Target, a phage tail assembly protein from Thermodesulfobacteriota (possibly one domain of it): MRTVDIELKYPVTVDGHEYKKLSMRAPKVRDQIVAQKASGKEEMELTLFANLCEITPDVLEELELADYSQLHSAYHDFLS

Starting binder, a 123-residue nanobody (VHH), numbered sequentially along the chain: QVQLQESGGGLVQAGSSLRLACAATGSSSLIIRMGWYRQAPGKQRGMVAIITHKGNTKYADSVKGRFTISRDNAKNTVYLQMNSLKPEDTATYYCHAVEFDPFGPGGEGDHYWGQGTQVTVSS

Here is the predicted structure of the unmutated complex.
Amino acid sequence: MRTVDIELKYPVTVDGHEYKKLSMRAPKVRDQIVAQKASGKEEMELTLFANLCEITPDVLEELELADYSQLHSAYHDFLS
Amino acid sequence: QVQLQESGGGLVQAGSSLRLACAATGSSSLIIRMGWYRQAPGKQRGMVAIITHKGNTKYADSVKGRFTISRDNAKNTVYLQMNSLKPEDTATYYCHAVEFDPFGPGGEGDHYWGQGTQVTVSS
Repeated sequence: MRTVDIELKYPVTVDGHEYKKLSMRAPKVRDQIVAQKASGKEEMELTLFANLCEITPDVLEELELADYSQLHSAYHDFLS
Repeated sequence: QVQLQESGGGLVQAGSSLRLACAATGSSSLIIRMGWYRQAPGKQRGMVAIITHKGNTKYADSVKGRFTISRDNAKNTVYLQMNSLKPEDTATYYCHAVEFDPFGPGGEGDHYWGQGTQVTVSS
């Protein structure tokens, strides 16, 4: 299973658990299908990344935008 | 949504330099690629230089070694340093940007174009 590690510049704590690093697995067609069941473009994207990183969307919602941008870059790299 | 604001064009003599800038504002997503295209009267719009958010670049053969594209990701701003300008570089230069969309083909979302800035190189 292909994965990439994303080191957070600004670690977050959610429900008492600190996240310093996220690990994103390569997206599959099923991941897009499942995420597209959410209502709204923003919720679809959060669901997709939460599933690929095996975390809750709450963790993503707490990220600084600079770190969230790293997830975009990582996802894009899998597509090449 | 995404708005592209170009600056830096003008009238110069052959052999001179110019630096173009283009700032992207209003994006809620990563801008995965930015670039410069140009169009002279009676010609088709053509790629001049492109740069990805990772810093990978591509240049038209006609500008290699003379033009340098660079990008400030924090400002979502792309620059084109144009050295050793020739009369054939005369054109309207357009900024281009591509937004990320994880559900789009190739991860690409919408494309955006600036209004263009004129570069005129006299001999």

The site lay on the target's helices and comprised Q32, A35, Q36, M44, E45, L48, F49, S69, H72, S73, Y75, H76, D77 and L79. In the starting design, the binder reached it through L30 and I32 in CDR1, H53 and K54 in CDR2, and F100, P102 and F103 in CDR3.

All structures and binding outcomes were computed with a model, not measured. Each variant was built on and compared with the reference, the best design up to that point.

## F103N

The predicted effect of F103N on binding, judged against the reference, was a large reduction. The binder's F103 had rested against target Q32, A35, Q36, M44 and L48, while the asparagine variant could not be placed with confidence. A short, polar amide probably could not replace a phenyl ring on this partly hydrophobic surface.

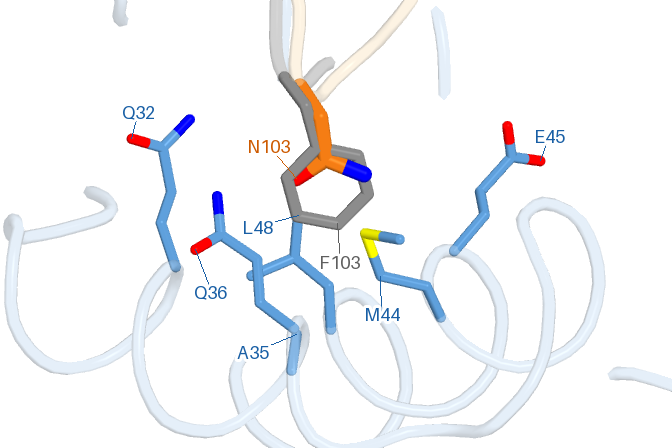
F103N near target Q32, A35, Q36, M44, E45 and L48, with the old side chain in gray, the new one in orange and target residues in blue. Only one of the repeated predictions is pictured each time, with dashes for its possible hydrogen bonds; the discussion ignores those that don't recur across predictions.

## D101I

If tested, D101I would be expected to come out far behind the reference. The binder's D101 had only grazed target K41, yet isoleucine left no reliable pose. So light a contact did not explain the result, though aspartate may have helped shape CDR3 or offered a favorable charge near the lysine.

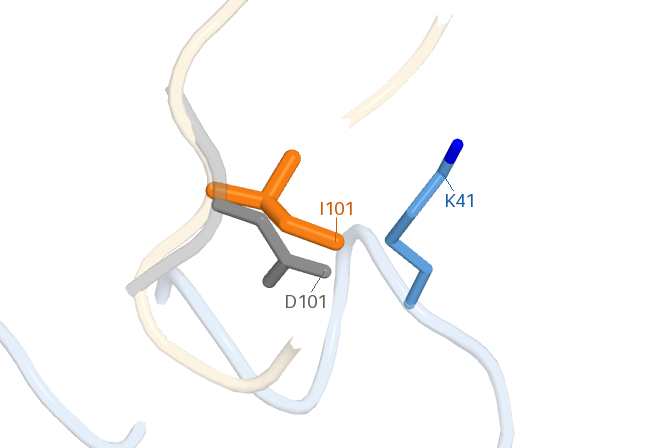
D101I beside target K41.

## F100Y/F103H

The predicted effect of F100Y/F103H was much weaker binding. In the reference, the binder's F100 sat against target F49, H72, Y75 and H76, while F103 covered the patch around M44 and L48. Both replacements kept a ring but added polarity, and the model found no convincing arrangement. This variant alone could not separate their effects.

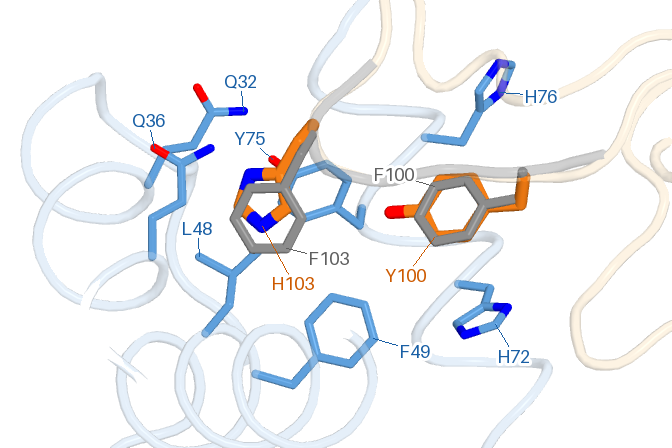
F100Y/F103H laid onto the earlier design's pose, with target Q32, Q36, L48, F49, H72, Y75 and H76.

## F100Y

The F100Y variant was predicted to bind far less avidly than the reference. Adding just a hydroxyl to the binder ring that met target F49, H72, Y75 and H76 left the pose uncertain. There may have been no room or hydrogen-bond partner for it. F100Y was thus enough to account for the previous result, leaving the effect of F103H unknown.

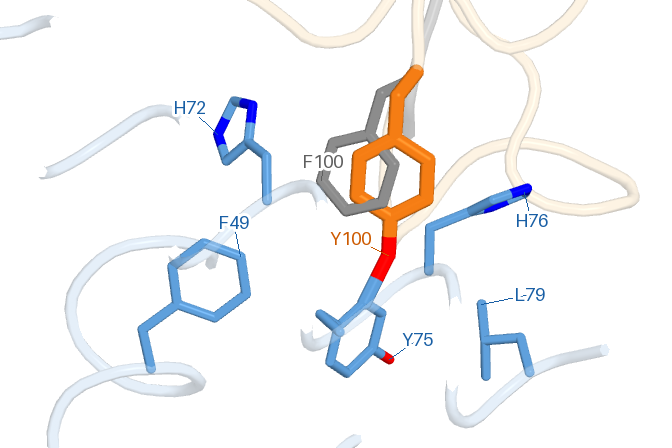
F100Y among target F49, H72, Y75, H76 and L79.

## P102F

In the model, the P102F variant was a much worse binder than the reference. The binder's P102 had nestled against target E45, L48 and Y75, with backbone hydrogen bonds to Q32 and Y75. With phenylalanine, no dependable complex emerged. Proline is compact and restricts the backbone, so it plausibly both fitted the space and held the loop in position for those bonds.

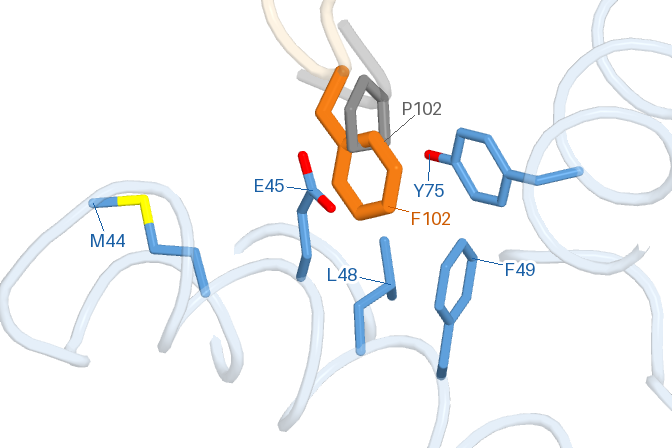
P102F with target M44, E45, L48, F49 and Y75.

## F103T

Judged against the reference, F103T caused a large drop in predicted binding. The binder's phenyl ring had spanned the target surface from Q32 and Q36 to M44 and L48, and threonine gave no trustworthy pose. Like asparagine, it was presumably too small and polar to cover that area.

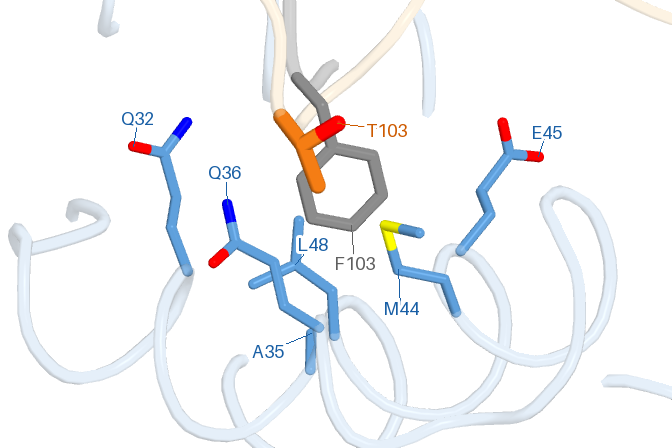
F103T facing target Q32, A35, Q36, M44, E45 and L48.

## F100W

In a test, F100W would be expected to fall well behind the reference. The binder's packing against target F49, H72, Y75 and H76 gave way to an unresolved pose. Tryptophan is aromatic but bulkier than phenylalanine. Together with F100Y, this suggested a space with little tolerance for a larger ring.

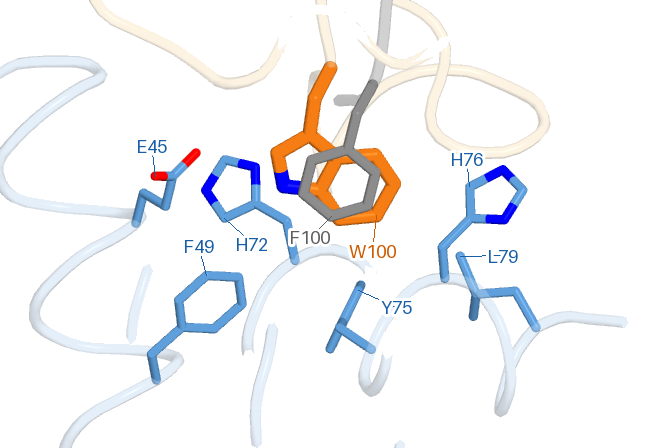
F100W among target E45, F49, H72, Y75, H76 and L79.

## I32F

The expected effect of I32F was weaker binding. The binder's I32, in CDR1, had leaned on target H76, and the phenylalanine variant was not docked with confidence. Although aromatic rings can stack with histidine, this one may have been too large or rigid for the gap. The starting design remained the reference.

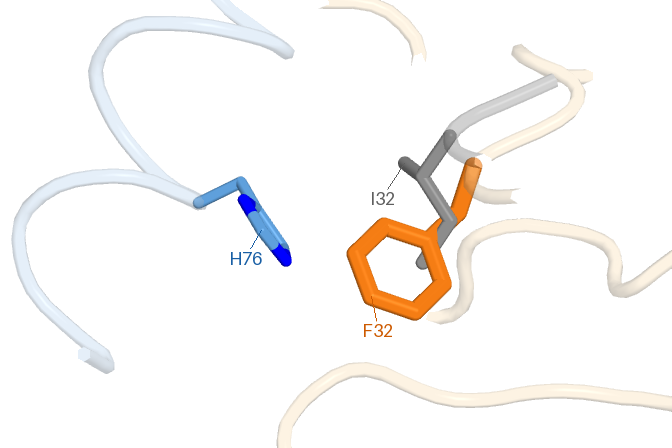
I32F beside target H76.

## S29H

The S29H variant was predicted to bind more avidly than the reference. The binder's S29 had only brushed target H72, whereas histidine packed against it and formed a hydrogen bond to target E45. The binder's F103 also gained contact with E45. The longer side chain apparently reached partners that serine could not, offering a ring to one and a hydrogen-bond donor to the other. S29H was carried forward.

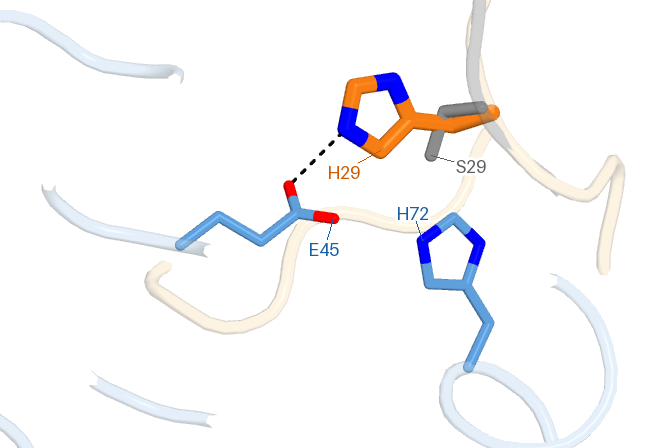
S29H with target E45 and H72.

## L30F/F103Y

By prediction, the L30F/F103Y variant was a far worse binder than the reference. The binder's F30 touched target H72 and S73, as leucine had. Y103 kept Q32, Q36, M44 and L48 and hydrogen-bonded to the target backbone at M44, but lost A35 and E45. The binder's H29 also lost its bond to E45 and its packing on H72.

The larger side chains may have shifted the loops enough to outweigh the new hydrogen bond, though neither mutation was tried alone.

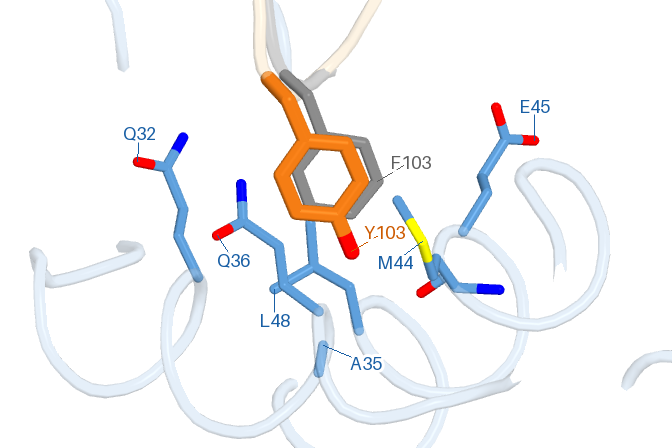
The F103Y mutation with target Q32, A35, Q36, M44, E45 and L48.

## I32L/N56S

The computed effect of I32L/N56S on binding, relative to the reference, was an improvement. The binder's L32 lay against target H76 just as isoleucine had, and position 56 in CDR2 made no lasting target contact before or after. The contacts therefore did not explain the gain. Leucine's different branching may have fitted better, or serine may have suited the loop, but neither effect was isolated. Both mutations joined S29H in the reference.

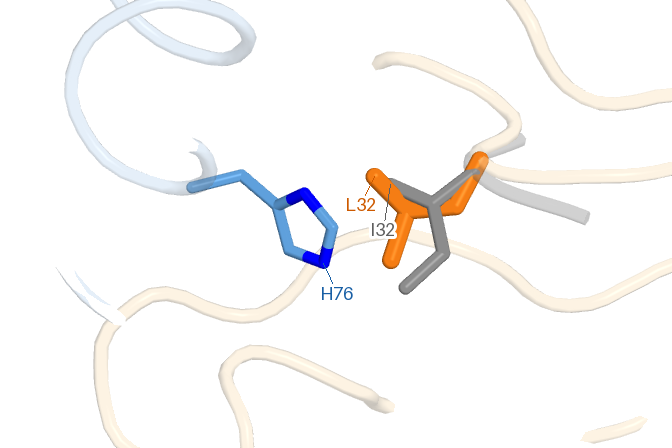
The I32L mutation beside target H76.

## L32T/K54Y

Put to a test, L32T/K54Y would be expected to trail the reference by a wide margin. The binder's L32 had packed on target H76, and K54 had formed a salt bridge with target D77. The variant had no credible pose. Threonine offered less nonpolar surface and tyrosine lacked the positive charge, so either or both could have been responsible.

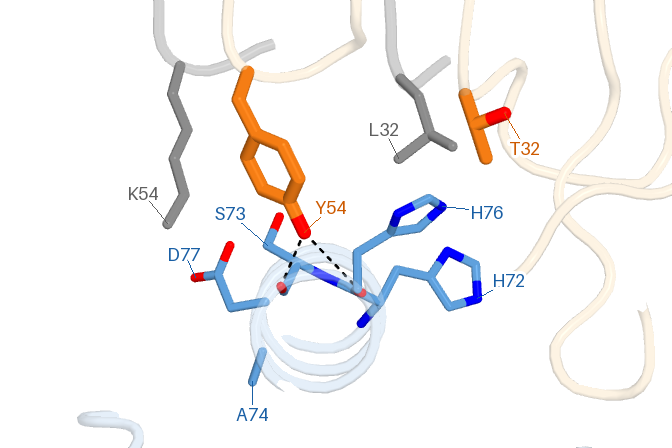
L32T/K54Y near target H72, S73, A74, H76 and D77.

## F103Q

F103Q was predicted to make binding much weaker. The binder's F103 by then touched target E45 as well as Q32, A35, Q36, M44 and L48, and glutamine could not be modelled reliably in its place. Glutamine is longer than asparagine or threonine, which suggested that reach was not enough and that the patch needed a broad, nonpolar face.

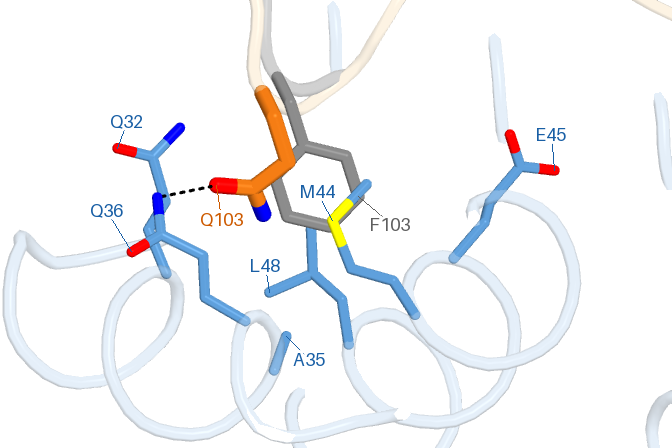
F103Q facing target Q32, A35, Q36, M44, E45 and L48.

## S28L/P102V

The S28L/P102V variant was expected to bind much less avidly than the reference. The binder's S28 had skimmed target H72, and leucine only skimmed H72 and E42. V102 preserved proline's backbone hydrogen bonds to target Q32 and Y75 and its packing on E45, L48, F49 and Y75.

The losses appeared in neighboring binder residues: F100 left target F49, and F103 left E45 and L48, although D101 gained a salt bridge with target K41. Removing proline may have altered the loop and displaced both rings, but a contribution from S28L could not be excluded.

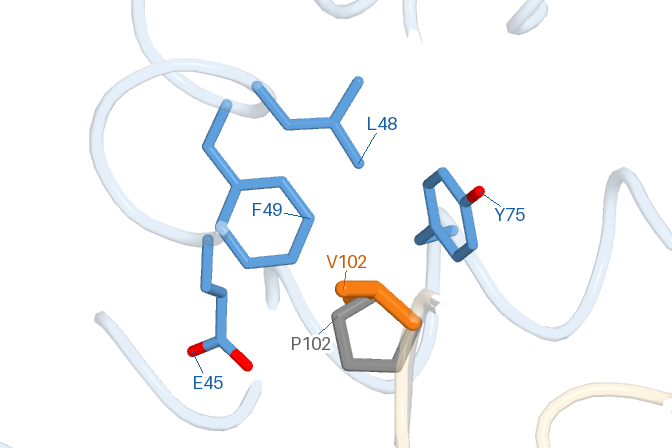
The P102V mutation with target E45, L48, F49 and Y75.

## G107S

Against this target, the G107S variant was modelled as a better binder than the reference. The binder's G107, in CDR3, had made only glancing contact with target H76 and L79. Serine packed on target Y75 and hydrogen-bonded to H76. The neighboring binder G106 gained a backbone hydrogen bond to H76 too, while P102 lost contact with target F49.

A small polar side chain seemed to suit this spot beside a histidine, and replacing glycine may also have steadied a flexible stretch of loop. G107S was carried forward.

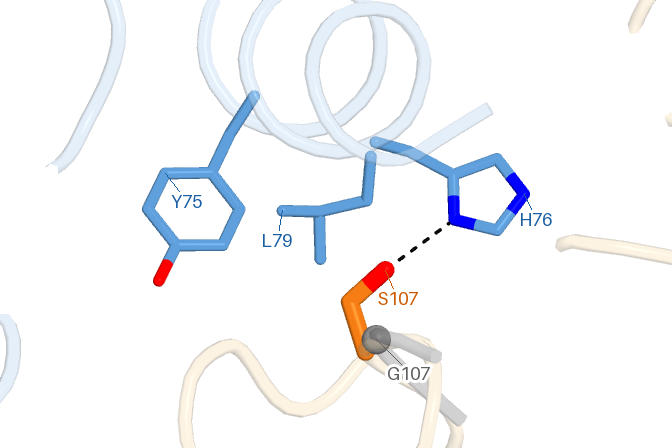
G107S with target Y75, H76 and L79.

## F100H/P102L

Compared with the reference, F100H/P102L sharply reduced predicted binding. The binder's F100 had contacted target F49, H72, Y75 and H76, while P102 had packed on E45, L48 and Y75 and made backbone bonds to Q32 and Y75. No well-defined complex was predicted for the variant. Histidine was smaller and more polar, and leucine removed proline's backbone constraint, but their separate costs were unknown.

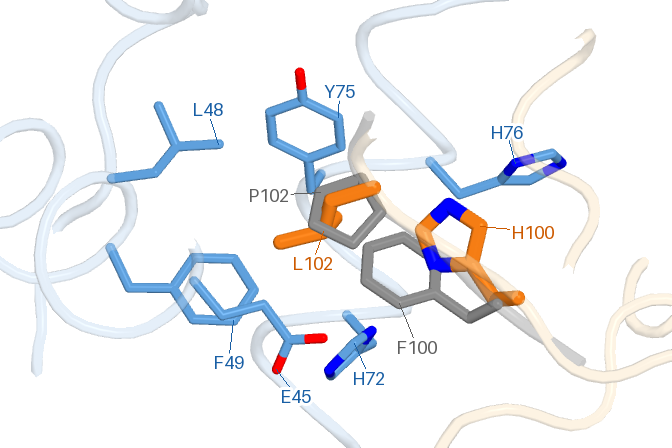
F100H/P102L among target E45, L48, F49, H72, Y75 and H76.

## F100L

If tested, F100L would be expected to finish far behind the reference. Leucine kept the binder's position 100 hydrophobic, yet gave no secure pose where phenylalanine had met target F49, H72, Y75 and H76. Alongside the tyrosine and tryptophan results, this suggested that this cluster of target rings favored a flat, nonpolar partner of phenylalanine's size.

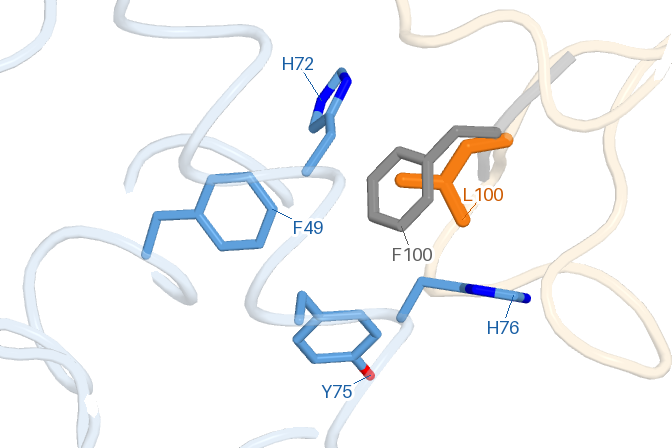
F100L among target F49, H72, Y75 and H76.

## Final design and target preferences

The best design carried S29H/I32L/N56S/G107S. It had a confidently modelled interface and was predicted to bind far better than the starting nanobody.

Final sequence: QVQLQESGGGLVQAGSSLRLACAATGSSHLILRMGWYRQAPGKQRGMVAIITHKGSTKYADSVKGRFTISRDNAKNTVYLQMNSLKPEDTATYYCHAVEFDPFGPGSEGDHYWGQGTQVTVSS

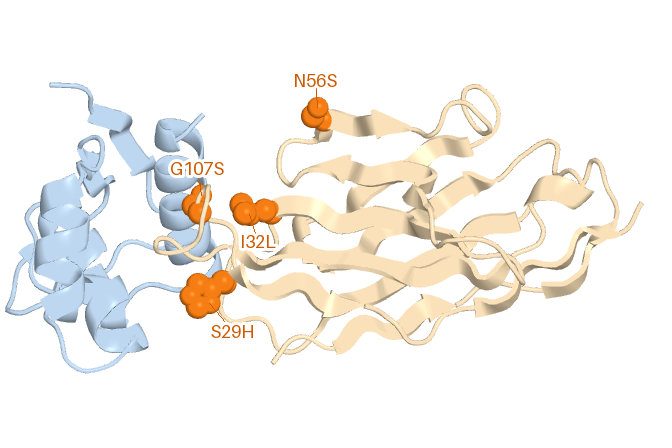
The whole final complex, with the target in pale blue, the binder in pale orange and side chains that differ from the start as orange spheres.

The predictions favored keeping the binder's CDR3 core intact: phenylalanine at 100 against target F49, H72, Y75 and H76, aspartate at 101, proline at 102 with backbone bonds to target Q32 and Y75, and phenylalanine at 103 over the patch around target M44 and L48. Every variant that altered these positions fared far worse, although some carried a second mutation.

Around that core, the predictions favored modest additions where small binder residues had hardly reached the target: histidine at 29 for target E45 and H72, and serine at 107 for target Y75 and H76. Binder position 32 did best with a medium aliphatic side chain against target H76, with leucine's advantage seen only alongside N56S. The binder's L30 on target H72 and S73, H53 bonded to S73, and K54 paired with D77 all remained, though none was changed on its own.

The changes to avoid, on these predictions, were larger rings or leucine at binder position 100, loss of the aspartate at 101 or the proline at 102, nonaromatic polar side chains at 103, and phenylalanine at 32. A new hydrogen bond or salt bridge did not rescue the variants that lost existing packing.